The target is the bifunctional adenosylcobinamide kinase/adenosylcobinamide-phosphate guanylyltransferase from Agathobacter.

Target sequence: MELYIGGFAQGKLEYVTNKYNCAKVYDGKSYKNLIQNVENKMITEKIVILDHFNDIIRNLFESELENAVCNAERLTEWLICSEEKYKYKLVIISDEIGCGIVPMEKLERGYRECCGRMLIKLADRADIVERIVCGLPQKIK

Starting binder sequence: SGHELSDFWIALISGLLPADEAERRVRRLEREVDAAGDADSPAGRAQRQIVRDAYAKIARMRRQ

Co-folded model of the target and the binder:
């Protein structure tokens, strides 16, 4: 599994799709389409790109705040394990959450902390971790 | 069975399963977990926790 991170509008998806031009791209706001296709064995591509992983975490907080952290941990583990189970390469792209004013809202603080925890877990399990700054890669791992 | 239970949980929290279908699936998966006979192992305890969490989630879905 590979992880690509960076700030908003740094050209992360363009960089990754140029690197992997035959990949299927899914967006985190509609991550359920990926889950459905994986479980139905409809993934025919060897490489799957999941863009906006942070939006998956936000969705879990917005839908069920009390259980959001547990659900995020189980979903992140499922994504990592799905690569071997379903025989495709998973490439995850996420915004780095933590820049800007710290919100007072419990949901927003929890979301920011949870994103950080999940990115640490992903980076630990990834073969490659790169940060994209102004469209240029910075190798972390 | 660990893989099946994880796939079920992800479908459940993703809103891909109606409550009645989710209950049928969790009851089947619960029987499989009970039949494995490893209730006191770390893996068995984790699986039973997912089953309990699933029943709680289904109950919340039905109250809405």
């Amino acid at each position: 599994m590979e992880l690509y991170i960076g700030g908003f509008a740094q050209g992360k998806l363009e960089y990754v799709t140029n690197k992997y031009n035959c990949a299927k791209v899914y967006d985190g706001k509609s991550y359920k389409n990926l889950i459905q296709n994986v479980e139905n064995k409809m993934i025919t591509e060897k490489i799957v790109i999941l863009d906006h992983f942070n939006d998956i975490i936000r969705n879990l907080f917005e839908s069920e705040l009390e259980n959001a952290v547990c659900n995020a941990e189980r979903l992140t583990e499922w994504l990592i394990c799905s690569e071997e189970k379903y025989k495709y390469k998973l490439v995850i792209i996420s915004d780095e959450i933590g820049c800007g004013i710290v919100p007072m809202e419990k949901l927003e603080r929890g979301y920011r902390e949870c994103c950080g925890r999940m990115l640490i877990k992903l980076a630990d399990r990834a073969d490659i971790v790169e940060r994209i700054v102004c469209g240029l890669p910075q190798k972390i791992k | 069975s660990g893989h099946e239970l994880s796939d079920f949980w992800i479908a459940l929290i993703s809103g891909l399963l109606p409550a009645d279908e989710a209950e049928r699936r969790v009851r089947r998966l619960e029987r499989e977990v009970d039949a494995a006979g490893d209730a006191d192992s770390p893996a068995g305890r984790a699986q039973r926790q997912i089953v309990r969490d699933a029943y709680a989630k289904i109950a919340r879905m039905r109250r809405q």

Every structure and outcome here was computed, and none was measured.

Carrying I13V, the modelled complex appeared less stable than that of the parent, the best design so far, which at this point was the starting binder. I13, on the binder's first helix, had rested against target N71. Valine keeps the branched shape but is a carbon shorter, so it may have fallen short of that surface. The model could not place the variant with confidence, and I13 stayed.

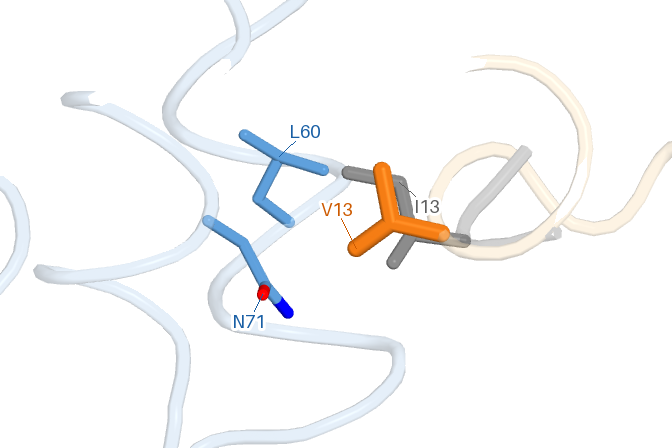
I13V near target L60 and N71, with the old side chain in gray, the new one in orange and target residues in blue. The close-ups each come from a single predicted structure, whose polar contacts are dashed; the text follows the consensus of the predictions, so the two can differ.

The model suggested that I10L/Q49I left affinity far lower than before. Binder I10, on the first helix, had nestled among the target's nonpolar I35, L75 and W78, while Q49, on the third, only grazed target R74. No reliable binding arrangement emerged. The more extensive contacts of I10 made it the likelier suspect, but this design could not separate the two substitutions.

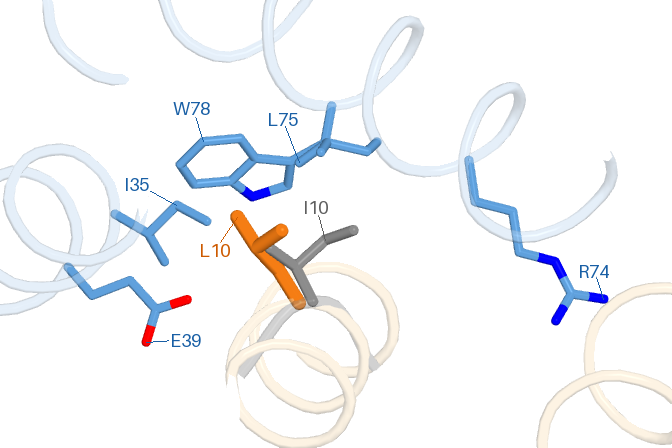
I10L overlaid on the parent's pose, with target I35, E39, R74, L75 and W78.

Once I13E was made, the predicted interaction was badly undermined, and the binder's position became uncertain. Glutamate put a negative charge where isoleucine had lain against target N71. A carboxylate is costly to shield from water, so this spot probably suited a nonpolar side chain even though the target residue was polar.

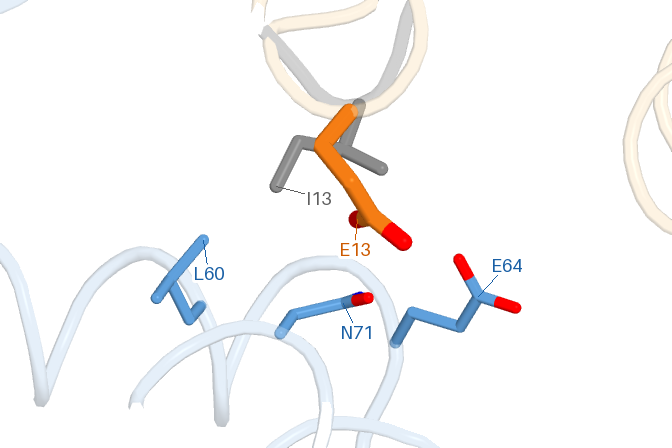
I13E overlaid on the parent's pose, with target L60, E64 and N71.

Judged against the parent, the S14A variant's predicted hold on the target was firmer. Binder S14, on the first helix, had touched target Y31 and K32 and made a backbone hydrogen bond to K32. Alanine kept the Y31 contact and that bond, which needs no serine hydroxyl. With no new contact to account for it, the gain may have come from shedding an idle polar group or from alanine's preference for helices. This design became the parent.

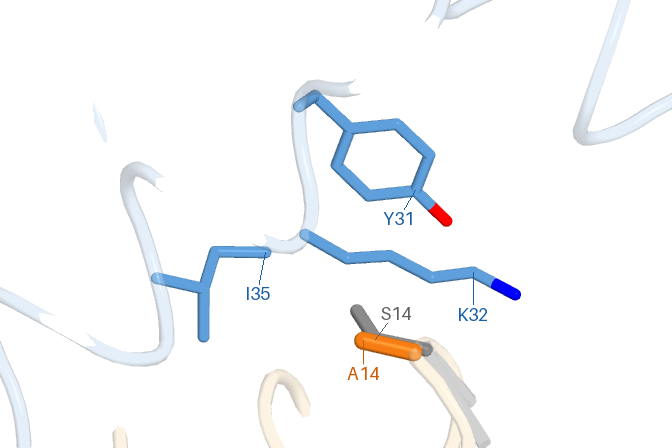
S14A with target Y31, K32 and I35.

Given D7P, the model expected greatly diminished binding and found no dependable pose. D7, on the binder's first helix, had hydrogen-bonded to target W78 and Y86 and formed a salt bridge with K85. Proline can do none of this with its side chain, and it lacks the backbone NH that a helix uses. Both the lost bonds and a distorted helix could have contributed.

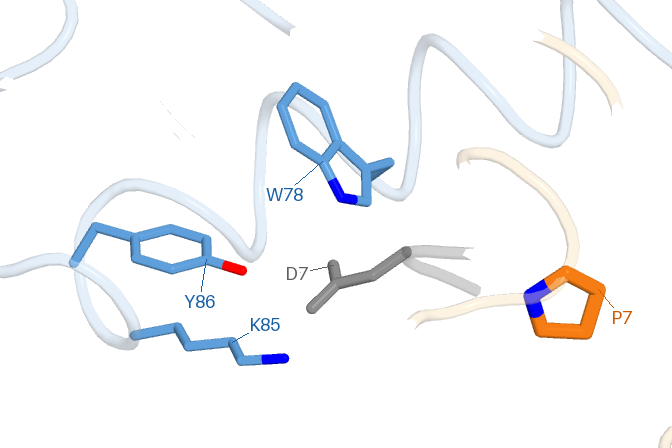
D7P overlaid on the parent's pose, with target W78, K85 and Y86.

With I13F/D53E, the modelled complex appeared far less stable than the parent's, and no convincing arrangement was found. A bulky ring at binder position 13 might have crowded target N71. On the third helix, D53 had formed a salt bridge with target R74, and glutamate keeps the charge but carries it farther out. Either change, or both, could have been responsible.

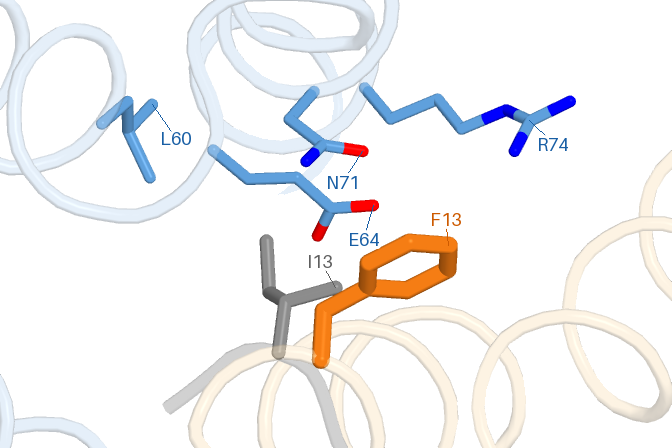
I13F overlaid on the parent's pose, with target L60, E64, N71 and R74.

The model suggested that W9N left affinity much lower than before. W9, on the binder's first helix, had lain against target R74, and aromatic rings offer a broad face that suits arginine's flat, charged end. The small, polar asparagine has no comparable surface, which may be why the binder no longer settled into a clear position.

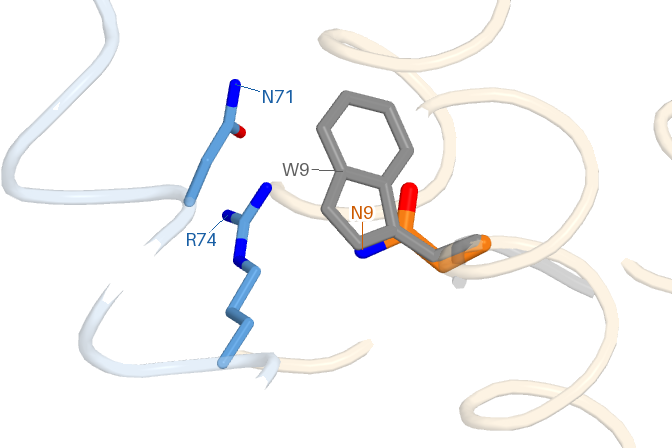
W9N overlaid on the parent's pose, with target N71 and R74.

Once A11L/R25Y was made, the predicted interaction was severely weakened. Binder A11, on the first helix, had only brushed target I35 and E39, while R25, on the second, had formed a salt bridge with E39. Leucine might not have fitted in alanine's space, and tyrosine removed the positive charge. The pose was unreliable, and the loss could not be assigned to either substitution.

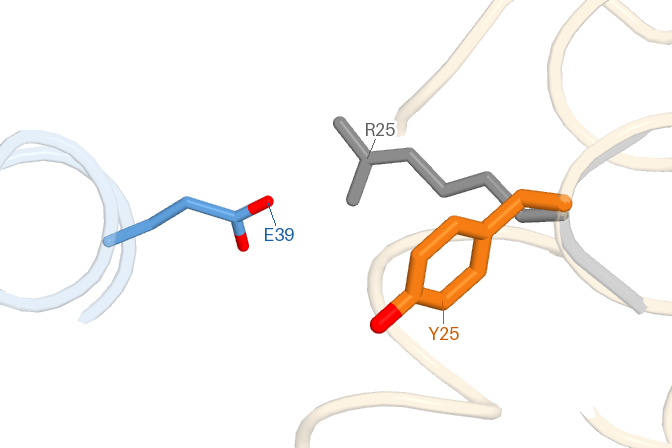
R25Y overlaid on the parent's pose, with target E39.

Compared with the parent, the L16R variant's predicted hold was far looser. L16, in the loop after the binder's first helix, had sat against target I35 and Q36. Arginine brought a long, charged side chain to a partly nonpolar patch near target K32. The model gave no trustworthy placement, but losing leucine's greasy contact was a plausible cause.

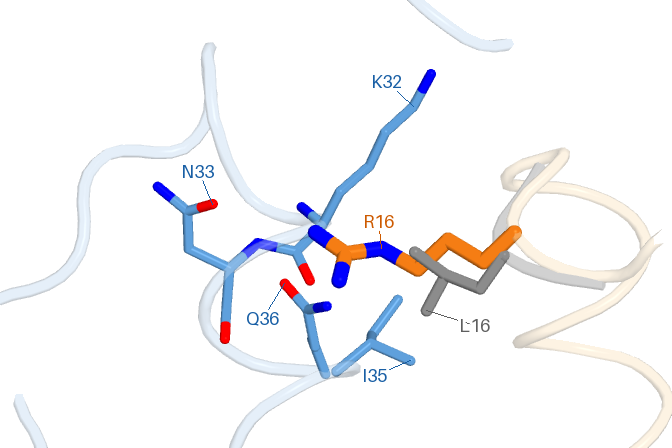
L16R overlaid on the parent's pose, with target K32, N33, I35 and Q36.

Given R60Y, the model expected diminished binding. R60, on the binder's third helix, had formed a salt bridge with E64 in a target loop. The neutral tyrosine made no lasting contact with the target, which suggested that the charge pairing had been useful even though binder K57 also reached E64 in the parent.

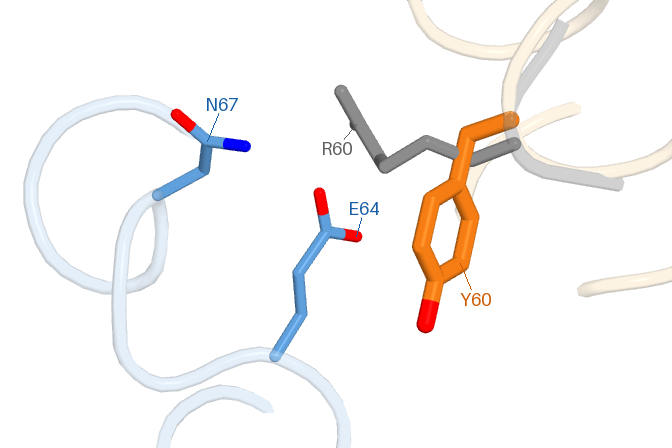
R60Y with target E64 and N67.

Carrying D53W, the modelled complex appeared much less stable than the parent's. The substitution removed the binder's salt bridge to target R74 and put the largest side chain in place of a short one. The resulting pose was too uncertain to read, but this position probably needed a compact, negatively charged partner for the arginine.

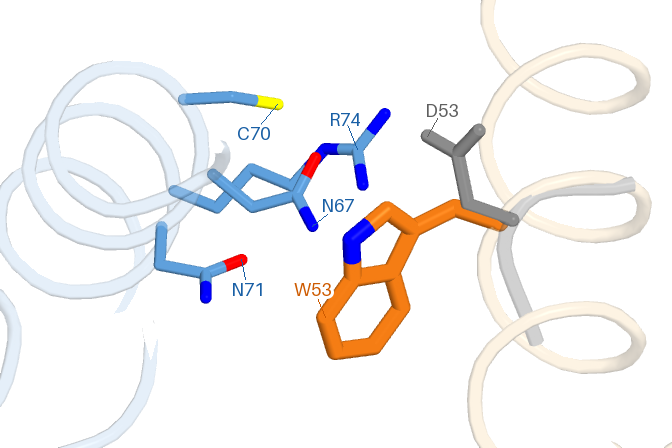
D53W overlaid on the parent's pose, with target N67, C70, N71 and R74.

The model suggested that P18T left affinity higher than before. Position 18 lies in the loop between the binder's first two helices, and neither proline nor threonine made steady contact with the target, so the contacts did not explain the gain. A more flexible loop might have helped nearby L16 settle. P18T was carried forward.

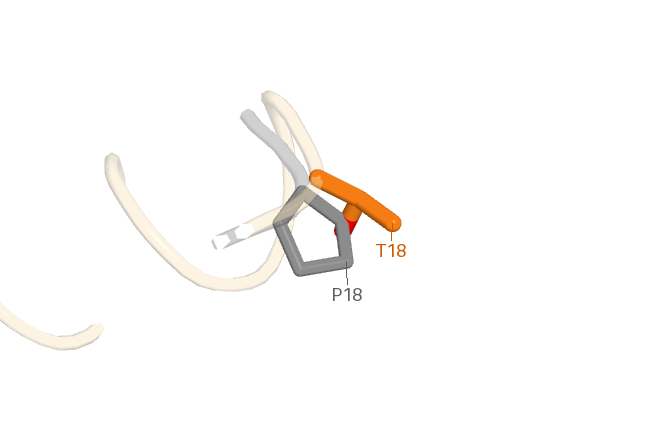
P18T, with no target residue close enough to be drawn.

Once S6M was made, the predicted interaction was strengthened. S6, on the binder's first helix, had scarcely reached target W78, whereas methionine lay against both W78 and R74. Its long, flexible, nonpolar side chain is well suited to following an aromatic ring and the hydrocarbon stem of an arginine. The added contact likely explained the improvement, and this design became the parent.

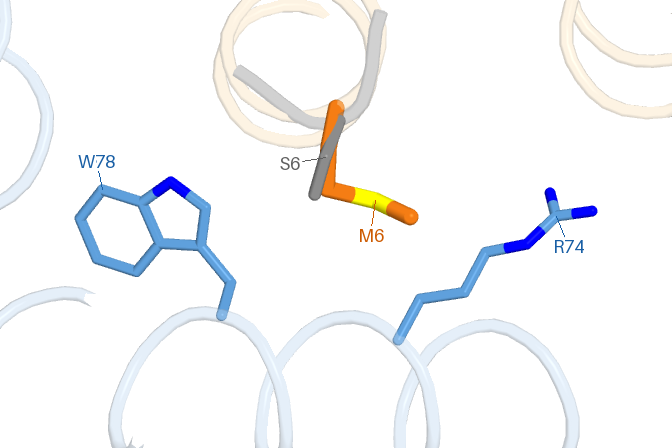
S6M with target R74 and W78.

Judged against this parent, the I10L variant's predicted hold was far looser. Leucine touched the same target residues as isoleucine, I35, L75 and W78, so the contacts alone gave no explanation. The two side chains are equal in size but branch at different carbons, which pointed to a demanding fit in shape. This also suggested that I10L could have been enough to cause the earlier loss with I10L/Q49I.

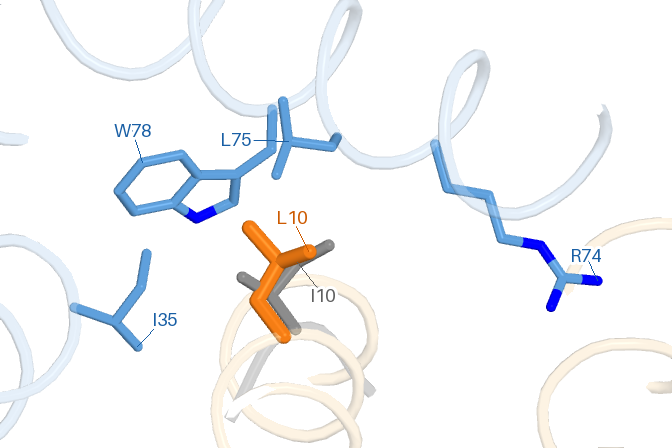
I10L with target I35, R74, L75 and W78.

Given W9Y/D34L, the model expected improved binding. In this parent, binder W9 had hydrogen-bonded to target N71 and leaned on R74. Tyrosine lay against both and hydrogen-bonded to both, keeping an aromatic face while adding a hydroxyl. Position 34, on the binder's second helix, had no steady target contact before or after.

Elsewhere, binder I10 gained contact with target R74, while binder R25 lost its salt bridge to target E39 and binder D7 came close to that like-charged glutamate. Tyrosine's new contacts offered the most direct explanation for the net gain, but neither substitution was tried alone. Both were carried forward.

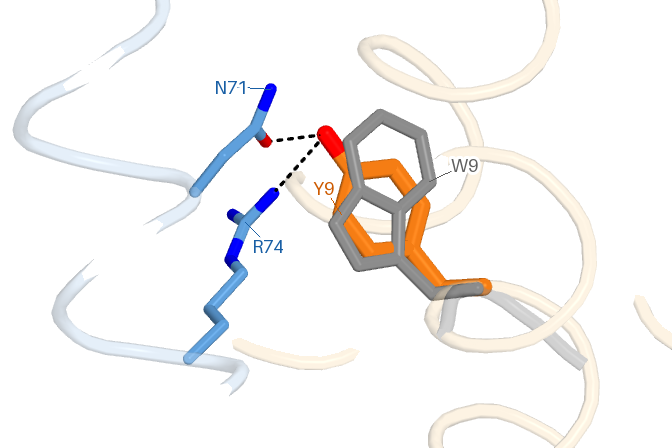
W9Y with target N71 and R74.

With L16D, the modelled complex appeared far less stable than the parent's, and the binder could not be placed reliably. Binder L16 had been touching target K32, I35 and Q36. Aspartate might have been expected to pair with the lysine, yet it fared poorly, as arginine had. The site seemed to favor nonpolar bulk over a charge of either sign.

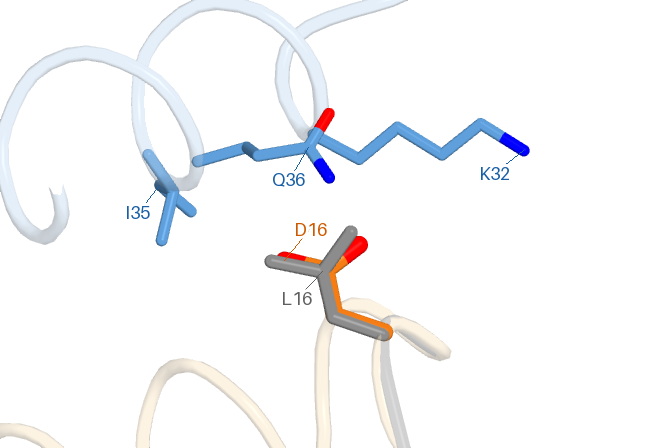
L16D overlaid on the parent's pose, with target K32, I35 and Q36.

The model suggested that M6D left affinity lower than before. Binder M6 had rested on target R74, but aspartate formed no salt bridge with it and only skimmed W78. Binder D7 was no longer close to the like charge of target E39, which did not make up the loss. As with the original serine, a short polar side chain seemed to cover too little of this surface.

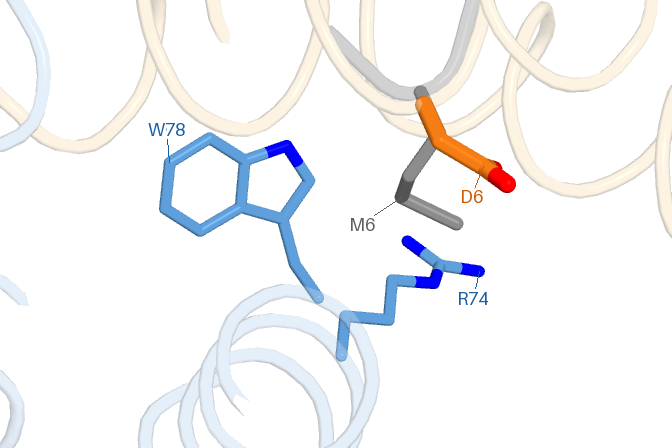
M6D with target R74 and W78.

Once D7Y was made, the predicted interaction was greatly undermined. Tyrosine lay against target W78 and K85 but gave up aspartate's hydrogen bonds to W78 and Y86 and its salt bridge to K85. Binder Y9 also lost its hydrogen bond to target R74, and binder A14 its contact with target K32. Removing the like charge near target E39 did not compensate. Together with D7P, this suggested that aspartate's polar bonds mattered more than bulk.

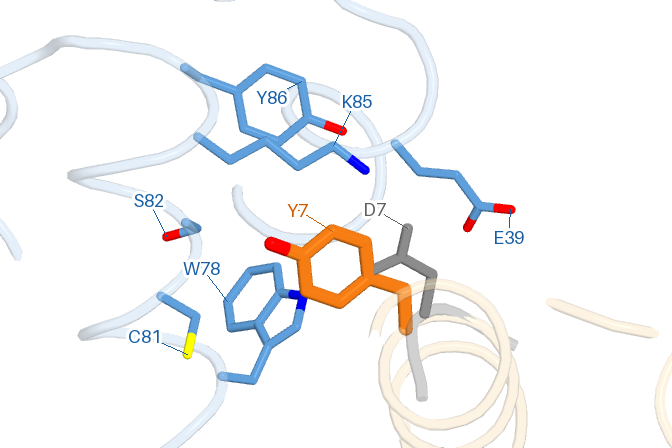
D7Y with target E39, W78, K85 and Y86 among the residues drawn.

The best design overall carried S6M/W9Y/S14A/P18T/D34L. It was predicted to bind far better than the starting binder, and its interface was modelled with confidence.

Final binder sequence: SGHELMDFYIALIAGLLTADEAERRVRRLEREVLAAGDADSPAGRAQRQIVRDAYAKIARMRRQ

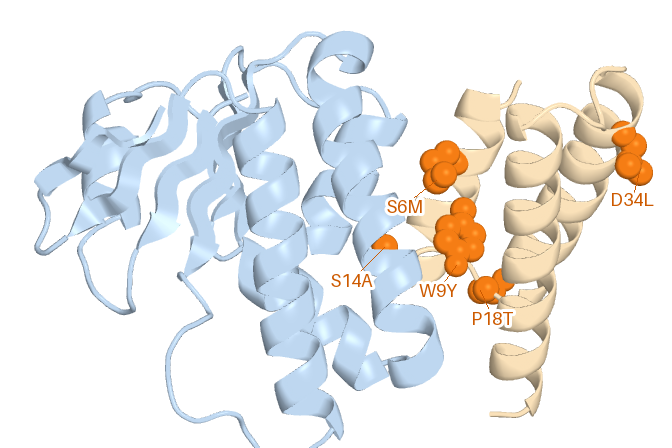
The whole final complex, with the target in pale blue, the binder in pale orange and the side chains that differ from the start as orange spheres.

For this target, the predictions favor a first helix with closely fitted nonpolar side chains: isoleucine at binder position 10 against target I35, R74, L75 and W78, isoleucine at 13 against N71, methionine at 6 against R74, and alanine at 14 beside Y31 and K32. Leucine at 16 extends that surface over target K32, I35 and Q36. Position 9 appears to need an aromatic ring against target R74, with tyrosine also able to hydrogen-bond to it and to N71.

They also favor keeping the charged partners: binder D7 for target W78, K85 and Y86, binder D53 for target R74, and binder K57 and R60 for target E64, although K57 was never varied. They argue against charges at binder positions 6, 13 and 16, and against aromatic rings in place of D7, D53 or R60. Even conservative substitutions such as I10L and I13V were predicted to weaken binding, so the shape of a side chain deserves as much attention as its chemical class.